A phenylalanine, followed directly by a second one, sits in a loop of a bacterial HNH nuclease domain-containing protein. This loop and the helices and strands near it form the site addressed here by an antibody Fv. Every structure and outcome described is computed, and none comes from a binding measurement.

Target sequence: MSITYIPVALRRLVEERAKYRCEYCLLSANLSFFSHEIDHIIAEKHGGKTEANNLAYTCWRCNQYKGTDLGSFDPQTGDFCFLFNPRIQEWDKHFEVNNFQMLGLTAIGRTTVKLLQLNNDERIAERERLSQI

Starting Fv: VH: EVQLVQSGAEVKKPGSSVKVSCKASGGNYISLFSSWVRQAPGQGLEWMGVIYLLRGGTDYAQKFQGRVTITADESTSTAYMELSSLRSEDTAVYYCARTVVSVDGRIDEYWGQGTLVTVSS VL: NFMLTQPHSVSESPGKTVTISCTRSSGGIGGNYVQWYQQRPGSAPTTVIYRADNRASGVPDRFSGSIDSSSNSASLTISGLKTEDEADYYCQSGDNKRITMVFGGGTKLTVL

Predicted starting complex, target first:
Amino acid sequence: MSITYIPVALRRLVEERAKYRCEYCLLSANLSFFSHEIDHIIAEKHGGKTEANNLAYTCWRCNQYKGTDLGSFDPQTGDFCFLFNPRIQEWDKHFEVNNFQMLGLTAIGRTTVKLLQLNNDERIAERERLSQI
Amino acid sequence: EVQLVQSGAEVKKPGSSVKVSCKASGGNYISLFSSWVRQAPGQGLEWMGVIYLLRGGTDYAQKFQGRVTITADESTSTAYMELSSLRSEDTAVYYCARTVVSVDGRIDEYWGQGTLVTVSS
Amino acid sequence: NFMLTQPHSVSESPGKTVTISCTRSSGGIGGNYVQWYQQRPGSAPTTVIYRADNRASGVPDRFSGSIDSSSNSASLTISGLKTEDEADYYCQSGDNKRITMVFGGGTKLTVL
């Protein structure tokens, strides 16, 4: 969560780079009642800077669940793992959508799915209904 | 093409409750959410809450938490807003809004005509 | 909580340009998207601008929205004013953490 003003040009870059989709769960801003947000991947609390390579476009739920966290524990191995970083990692290498569930393909993916609660019942139901569009 | 028709005006006594309906008809669409906004006479707009028609659940403005309940019956494409413990300052026009996705992927927001609720002794 | 402050009224001649401001009292204007609504007398509101600068379906391109971080404000600009543009205009923004959605006080636009 950011307390720093983000210049208009930088905000526009982040939004357009993400194609107006949450960079964690892929939800389009058009399909969300509450605003998507620009989030520091490394939170300012941890020394993260307000610059294009440290910013992600996020839905409000992913932003809320992530908070200022940098990582958590992989539910499969129990090892500490950093969260997925959309600026340096490829989404398709870490996640897959199967039967409306987001599967973590790697330790990073599994950790991110768990911490951001990407498969709670509400989010799965939402993906299923949106697939009919 | 989507039309939202709200229930008729109501006159209520302080301390009672009101339940306003909002029926959507026409078109072919998937409903995303329905929101409720009120407008006191001569005043601006005030957001009350939302129901999420795809994922389920509600969120209410803090001012109305505990007094407002928003529900929906999607078999009839109808949303409801119930406001309890009415006071004279609850006199307002109550609007529903519904956001939908059409089969061509277009997202549109439609508003009902408004329902006047008058709270007087 | 925060407030969105709009001028009470603005007026301008047909064919001219008007700008309606919307100033946020706390928190950054860019931290949550701004929407703009038009409400004609006796009618429900309709969306004009969403996510700060996107026109809603069917809205003429003479309507535009913008953000100014230095003044912590959003603006609705209407060029080539027409008499049909007479209406009340409301900005709207929020604070997701507080589950707060706030409308500005509204601006009455008169086209003279």

Antibody residues carry the prefix H: for the heavy chain or L: for the light chain, and target residues have no prefix. Numbering is sequential along each chain and follows no antibody scheme. Each candidate is made from the template, the best design so far, and compared with it.

## Candidate 1: H:35

The edit S to N at position H:35, in CDR-H1, is computed to be strongly unfavorable. In the template, H:S35 lies against target F33, as do H:F33, H:W47, H:V50, H:Y52 and L:M101. Asparagine's polar amide may suit this largely hydrophobic pocket poorly, but the candidate gives no reliable model of the complex in which to check that idea.

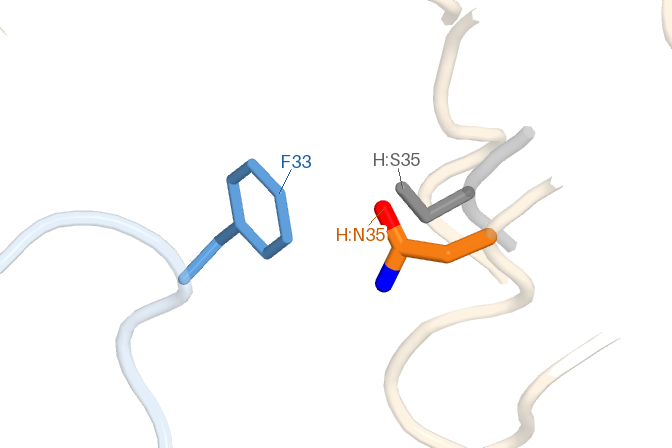
S to N at position H:35 beside target F33, with the old side chain in gray, the new one in orange and the target in blue. Here and below, any dashes link polar atoms that lie close in one sampled model; the discussion ignores those that don't recur across predictions.

## Candidate 2: L:33

Y to L at position L:33, in CDR-L1, is computed to be very unfavorable. The tyrosine hydrogen-bonds to E15 and Y57 and rests against both, as well as S35. Leucine keeps only the backbone hydrogen bond to S35. Elsewhere, L:N32 loses its bond to S35 and L:I67 leaves V8. A purely hydrocarbon side chain probably has little to offer this polar patch.

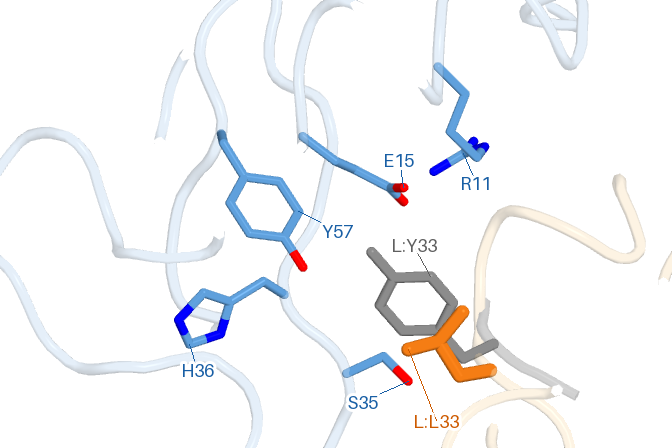
Y to L at position L:33, with target E15, S35 and Y57.

## Candidate 3: L:99

In CDR-L3, I to R at position L:99 is computed to be favorable. Isoleucine only grazes F34, whereas arginine lies against both F34 and W60. Its long chain and flat, charged tip are well suited to aromatic rings, which may explain the gain. L:N32 trades its hydrogen bond to S35 for packing, H:S35 eases away from F33, and L:N96 stops packing against F34. This candidate becomes the template.

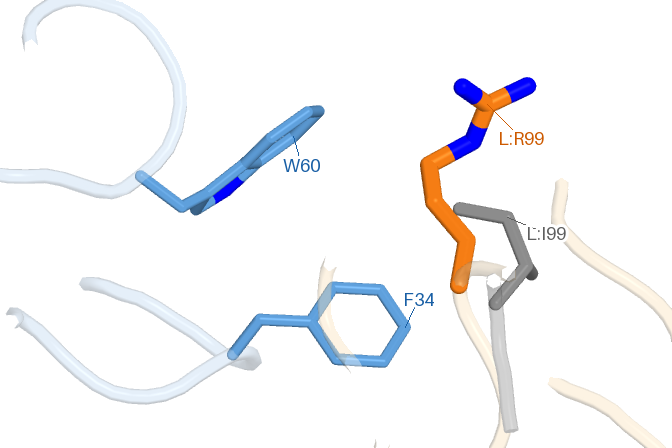
I to R at position L:99, with target F34 and W60.

## Candidate 4: L:31 and L:51

Together, G to S at position L:31 and R to S at position L:51 are computed to be unfavorable. Position L:31 makes only glancing contact before and after. In CDR-L2, L:R51 hydrogen-bonds to N30, while the much shorter serine finds no lasting partner. L:Y33 also stops packing against E15. The lost N30 bond is a plausible cause, though neither edit is tested alone.

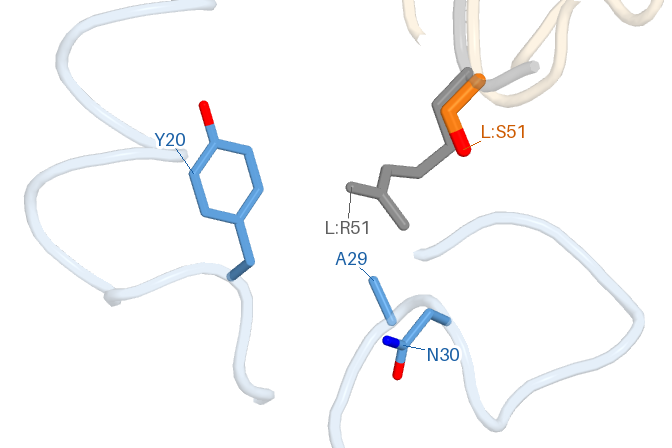
R to S at position L:51, with target Y20, A29 and N30.

## Candidate 5: H:35

S to T at position H:35 is computed to be neutral. The template's serine now only brushes F33, and threonine, with one more methyl group, packs against the ring. The pocket apparently has room for this small addition but gains nothing clear from it, so serine stays.

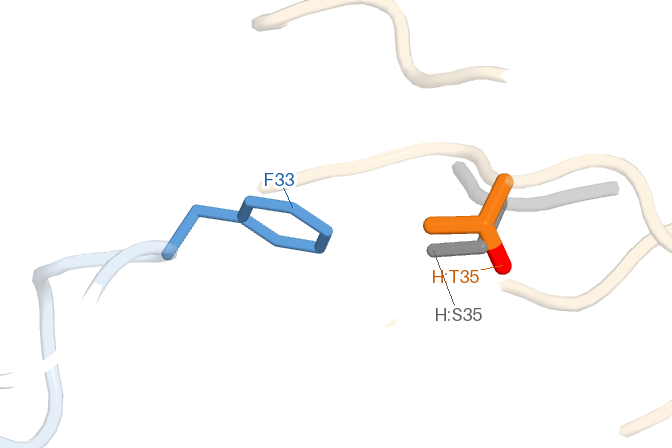
S to T at position H:35, next to target F33.

## Candidate 6: L:96

A strongly unfavorable effect is computed for N to W at position L:96, in CDR-L3. Asparagine hydrogen-bonds to E37 and the backbone of S35, and touches W60. Tryptophan keeps a bond to E37, adds a backbone bond to W60 and spreads over F34, E37, W60 and N63, but gives up the S35 bond.

CDR-L1 gains contacts, while the heavy chain loses those of H:F33 with L31 and H:I107 with N30, along with the salt bridge from H:R55 to E122. The bulky ring may shift the whole Fv, so local gains need to be read against distant losses.

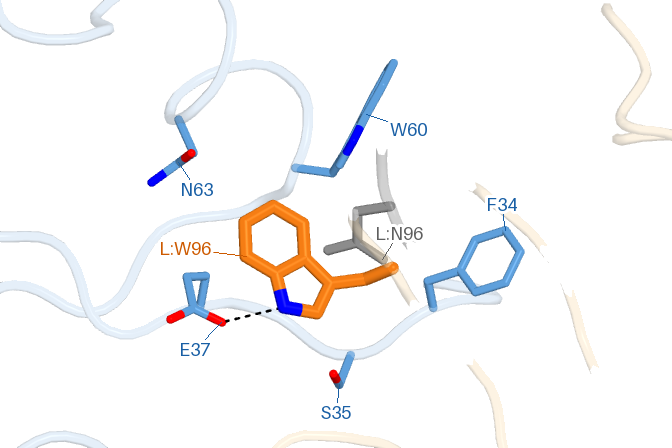
N to W at position L:96, among target F34, S35, E37, W60 and N63.

## Candidate 7: H:55 and L:33

Pairing R to P at position H:55 with Y to T at position L:33 is computed to be unfavorable. In CDR-H2, proline touches A125 but loses arginine's packing against E122 and E126 and its salt bridge to E122. Threonine hardly reaches S35 and makes none of tyrosine's hydrogen bonds. H:L54 also parts from L130, and L:N32 from S35. Both chains lose contacts, so either edit could be responsible.

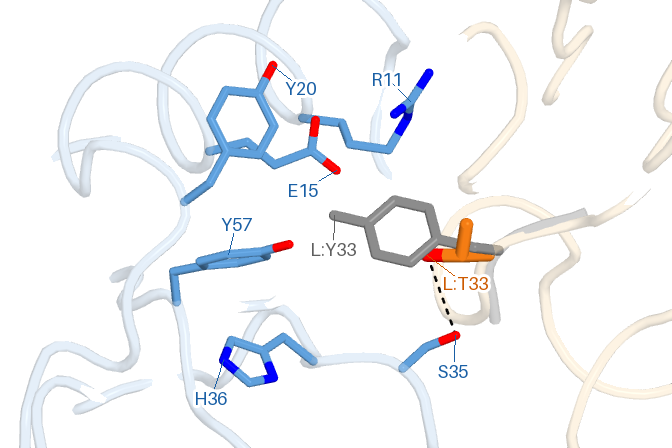
Y to T at position L:33, with target E15, S35 and Y57.

## Candidate 8: H:33 and H:35

The CDR-H1 edits F to I at position H:33 and S to R at position H:35 are computed to be highly unfavorable. H:F33 spans L31, S32 and F33, while isoleucine reaches only F33. Arginine also meets F33, and L:N32 loses its packing against S35. Reduced coverage of the loop and a large charged group in a hydrophobic pocket are both possible causes, and this pair cannot separate them.

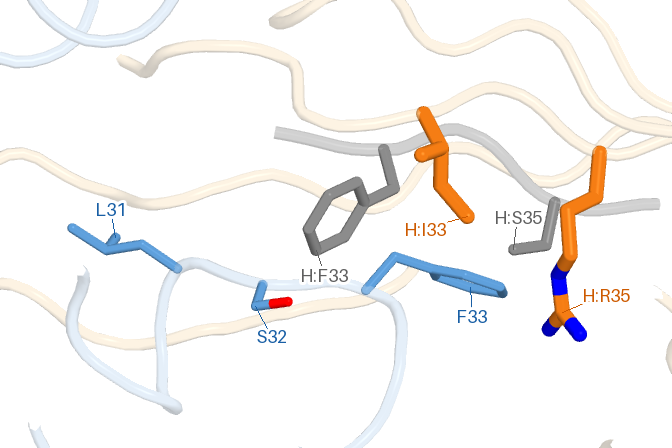
F to I at position H:33 and S to R at position H:35, with target L31, S32 and F33.

## Candidate 9: H:33

On its own, F to L at position H:33 is computed to be strongly unfavorable. No dependable arrangement of the complex emerges, so leucine's contacts are unknown. Since leucine is also hydrophobic, the result suggests that the broad, flat ring matters for covering L31, S32 and F33.

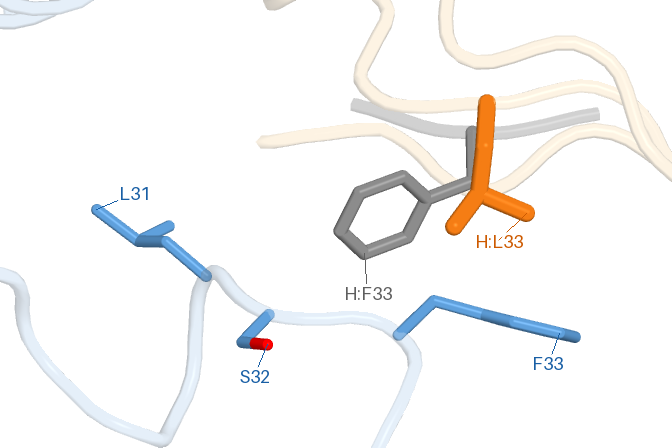
F to L at position H:33, beside target L31, S32 and F33.

## Candidate 10: L:100 and L:101

T to V at position L:100, combined with M to A at position L:101, is computed to be very unfavorable. Either residue at L:100 merely skims F34. Its CDR-L3 neighbor L:M101 lies against both F33 and F34, and alanine retains just a faint touch on F34. H:R55 moves from E122 to W60 and R61, losing its salt bridge, and CDR-L1 contacts rearrange. Removing methionine may leave a gap beside the two rings, although the valine could also contribute.

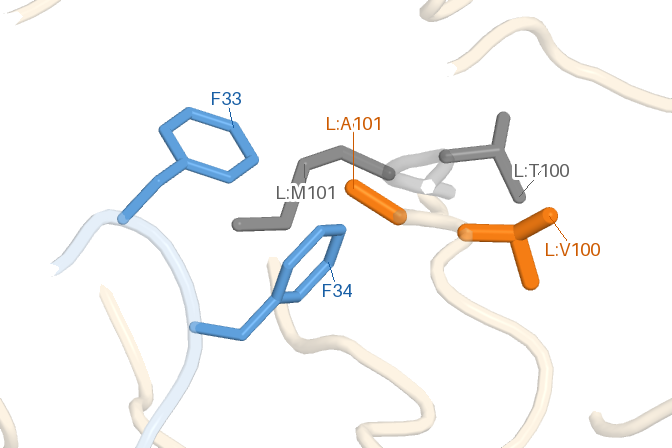
T to V at position L:100 and M to A at position L:101, with target F33 and F34.

## Candidate 11: H:55

The edit R to Y at position H:55 is computed to be favorable. Arginine forms a salt bridge with E122 and touches E126, but it also sits near the like charge of R61. Tyrosine keeps the packing against E122 without that charge, and relief of the repulsion may outweigh the lost bridge. H:I30 gains contact with Q132 and H:V101 with L31, while L:Y33 lets go of E15 and L:N32 of S35. The template now includes H:Y55.

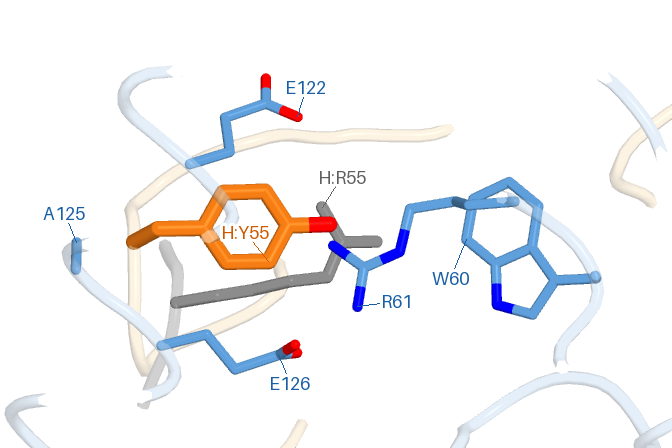
R to Y at position H:55, with target R61, E122 and E126.

## Candidate 12: L:100

Taken alone, T to V at position L:100 is computed to make little difference. Both side chains only brush F34, and the loss of a contact between L:S69 and Y5 has no evident cost. Threonine stays. The result points to the loss of L:M101 as the likely problem in candidate 10, although the template has changed since then.

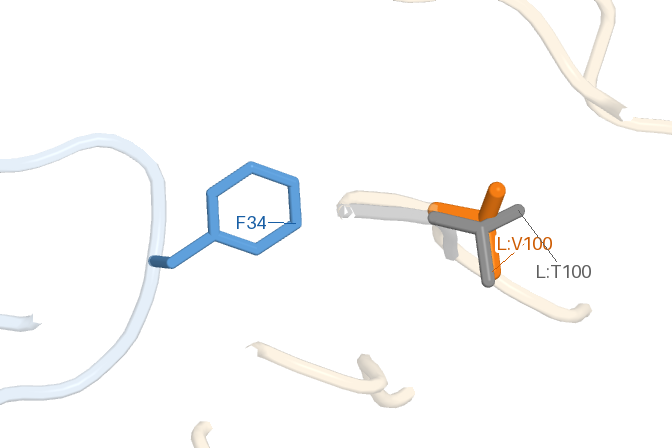
T to V at position L:100, near target F34.

## Candidate 13: H:107 and L:33

Together, I to V at position H:107 and Y to N at position L:33 are computed to be favorable. In CDR-H3, valine rests against N30 as isoleucine does. Asparagine gives up tyrosine's bond to Y57, still packs against S35, and hydrogen-bonds to it through its side chain instead of its backbone. H:Y55 gains packing and a hydrogen bond with R61.

Tyrosine has already lost E15 in this template, so replacing it may cost less than before. Asparagine also supplies a side-chain bond that leucine and threonine do not make here. Neither edit can be credited alone, and both enter the template.

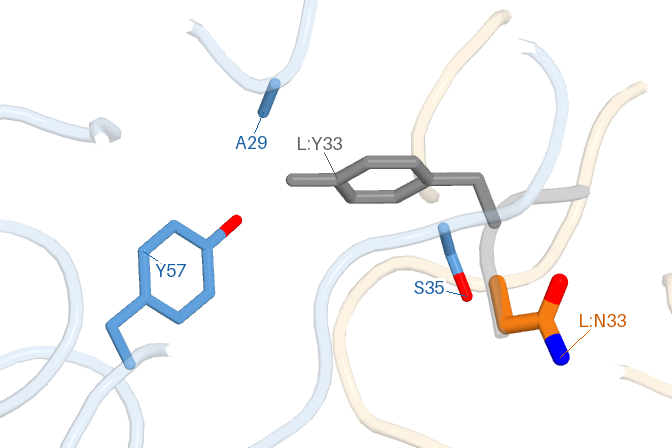
Y to N at position L:33, with target A29, S35 and Y57.

## Candidate 14: H:103

V to I at position H:103, in CDR-H3, is computed to be neutral. Valine grazes I133, and isoleucine grazes both Q132 and I133, while H:I30 loses its contact with I133. The added carbon makes no firm contact at this edge of the site, and the template is unchanged.

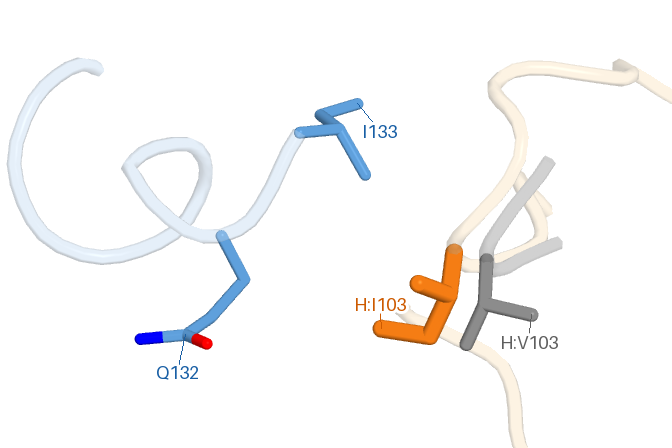
V to I at position H:103, near target Q132 and I133.

## Candidate 15: L:53

For D to S at position L:53, in CDR-L2, the computed effect is negligible. Aspartate's salt bridge to R12 disappears and serine has no steady partner, but L:R51 gains packing against N30. That gain may compensate, or the bridge may contribute little to begin with. Aspartate is retained.

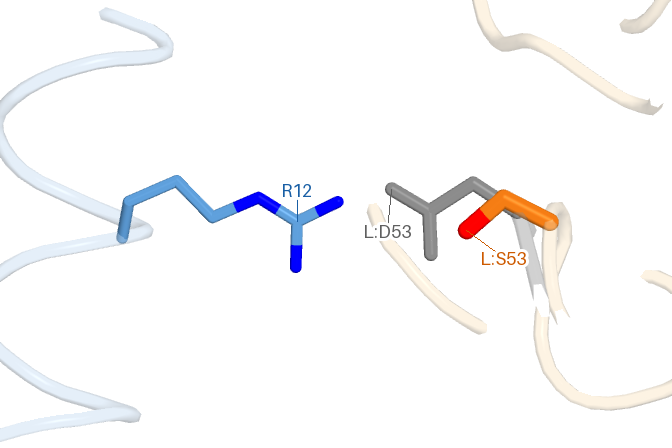
D to S at position L:53, with target R12.

## The resulting design

Candidate 13 is the best overall. It is computed to be far more favorable than the starting Fv, and its interface is predicted with confidence. It carries R to Y at position H:55, I to V at position H:107, Y to N at position L:33 and I to R at position L:99.

Final Fv: VH: EVQLVQSGAEVKKPGSSVKVSCKASGGNYISLFSSWVRQAPGQGLEWMGVIYLLYGGTDYAQKFQGRVTITADESTSTAYMELSSLRSEDTAVYYCARTVVSVDGRVDEYWGQGTLVTVSS VL: NFMLTQPHSVSESPGKTVTISCTRSSGGIGGNNVQWYQQRPGSAPTTVIYRADNRASGVPDRFSGSIDSSSNSASLTISGLKTEDEADYYCQSGDNKRRTMVFGGGTKLTVL

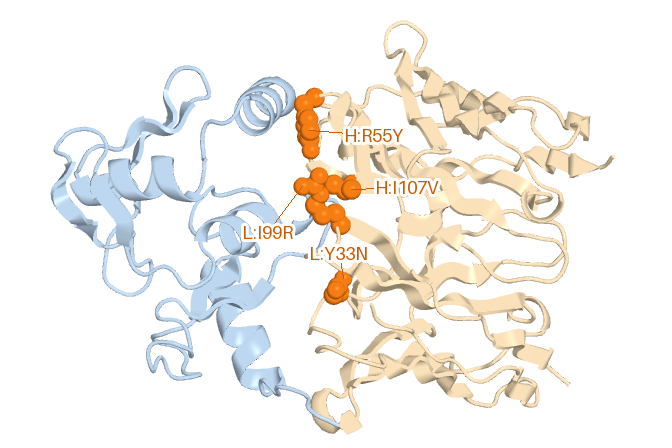
The whole final complex, with the target in pale blue, the Fv in pale orange and the side chains that differ from the start as orange spheres.

## What this target wants

The predictions favor a hydrophobic enclosure for target F33, built from H:F33, H:W47, H:V50, H:Y52 and L:M101. They point to an aromatic ring at H:33, a long nonpolar side chain at L:101 and a small serine or threonine at H:35. Next to this pocket, they favor arginine at L:99 lying across F34 and W60.

Around S35 and E37, the preferred design uses compact hydrogen-bonding groups: asparagine at L:96 and at L:33, the latter assessed only alongside H:V107. It also keeps the bond from L:R51 to N30. Between the oppositely charged R61 and E122, uncharged tyrosine at H:55 is favored over arginine.

The predictions argue against shrinking H:F33 or L:M101, and against asparagine at H:35, leucine at L:33 or tryptophan at L:96. The modest edits tried at L:100, H:103 and L:53 are tolerated but bring no predicted gain.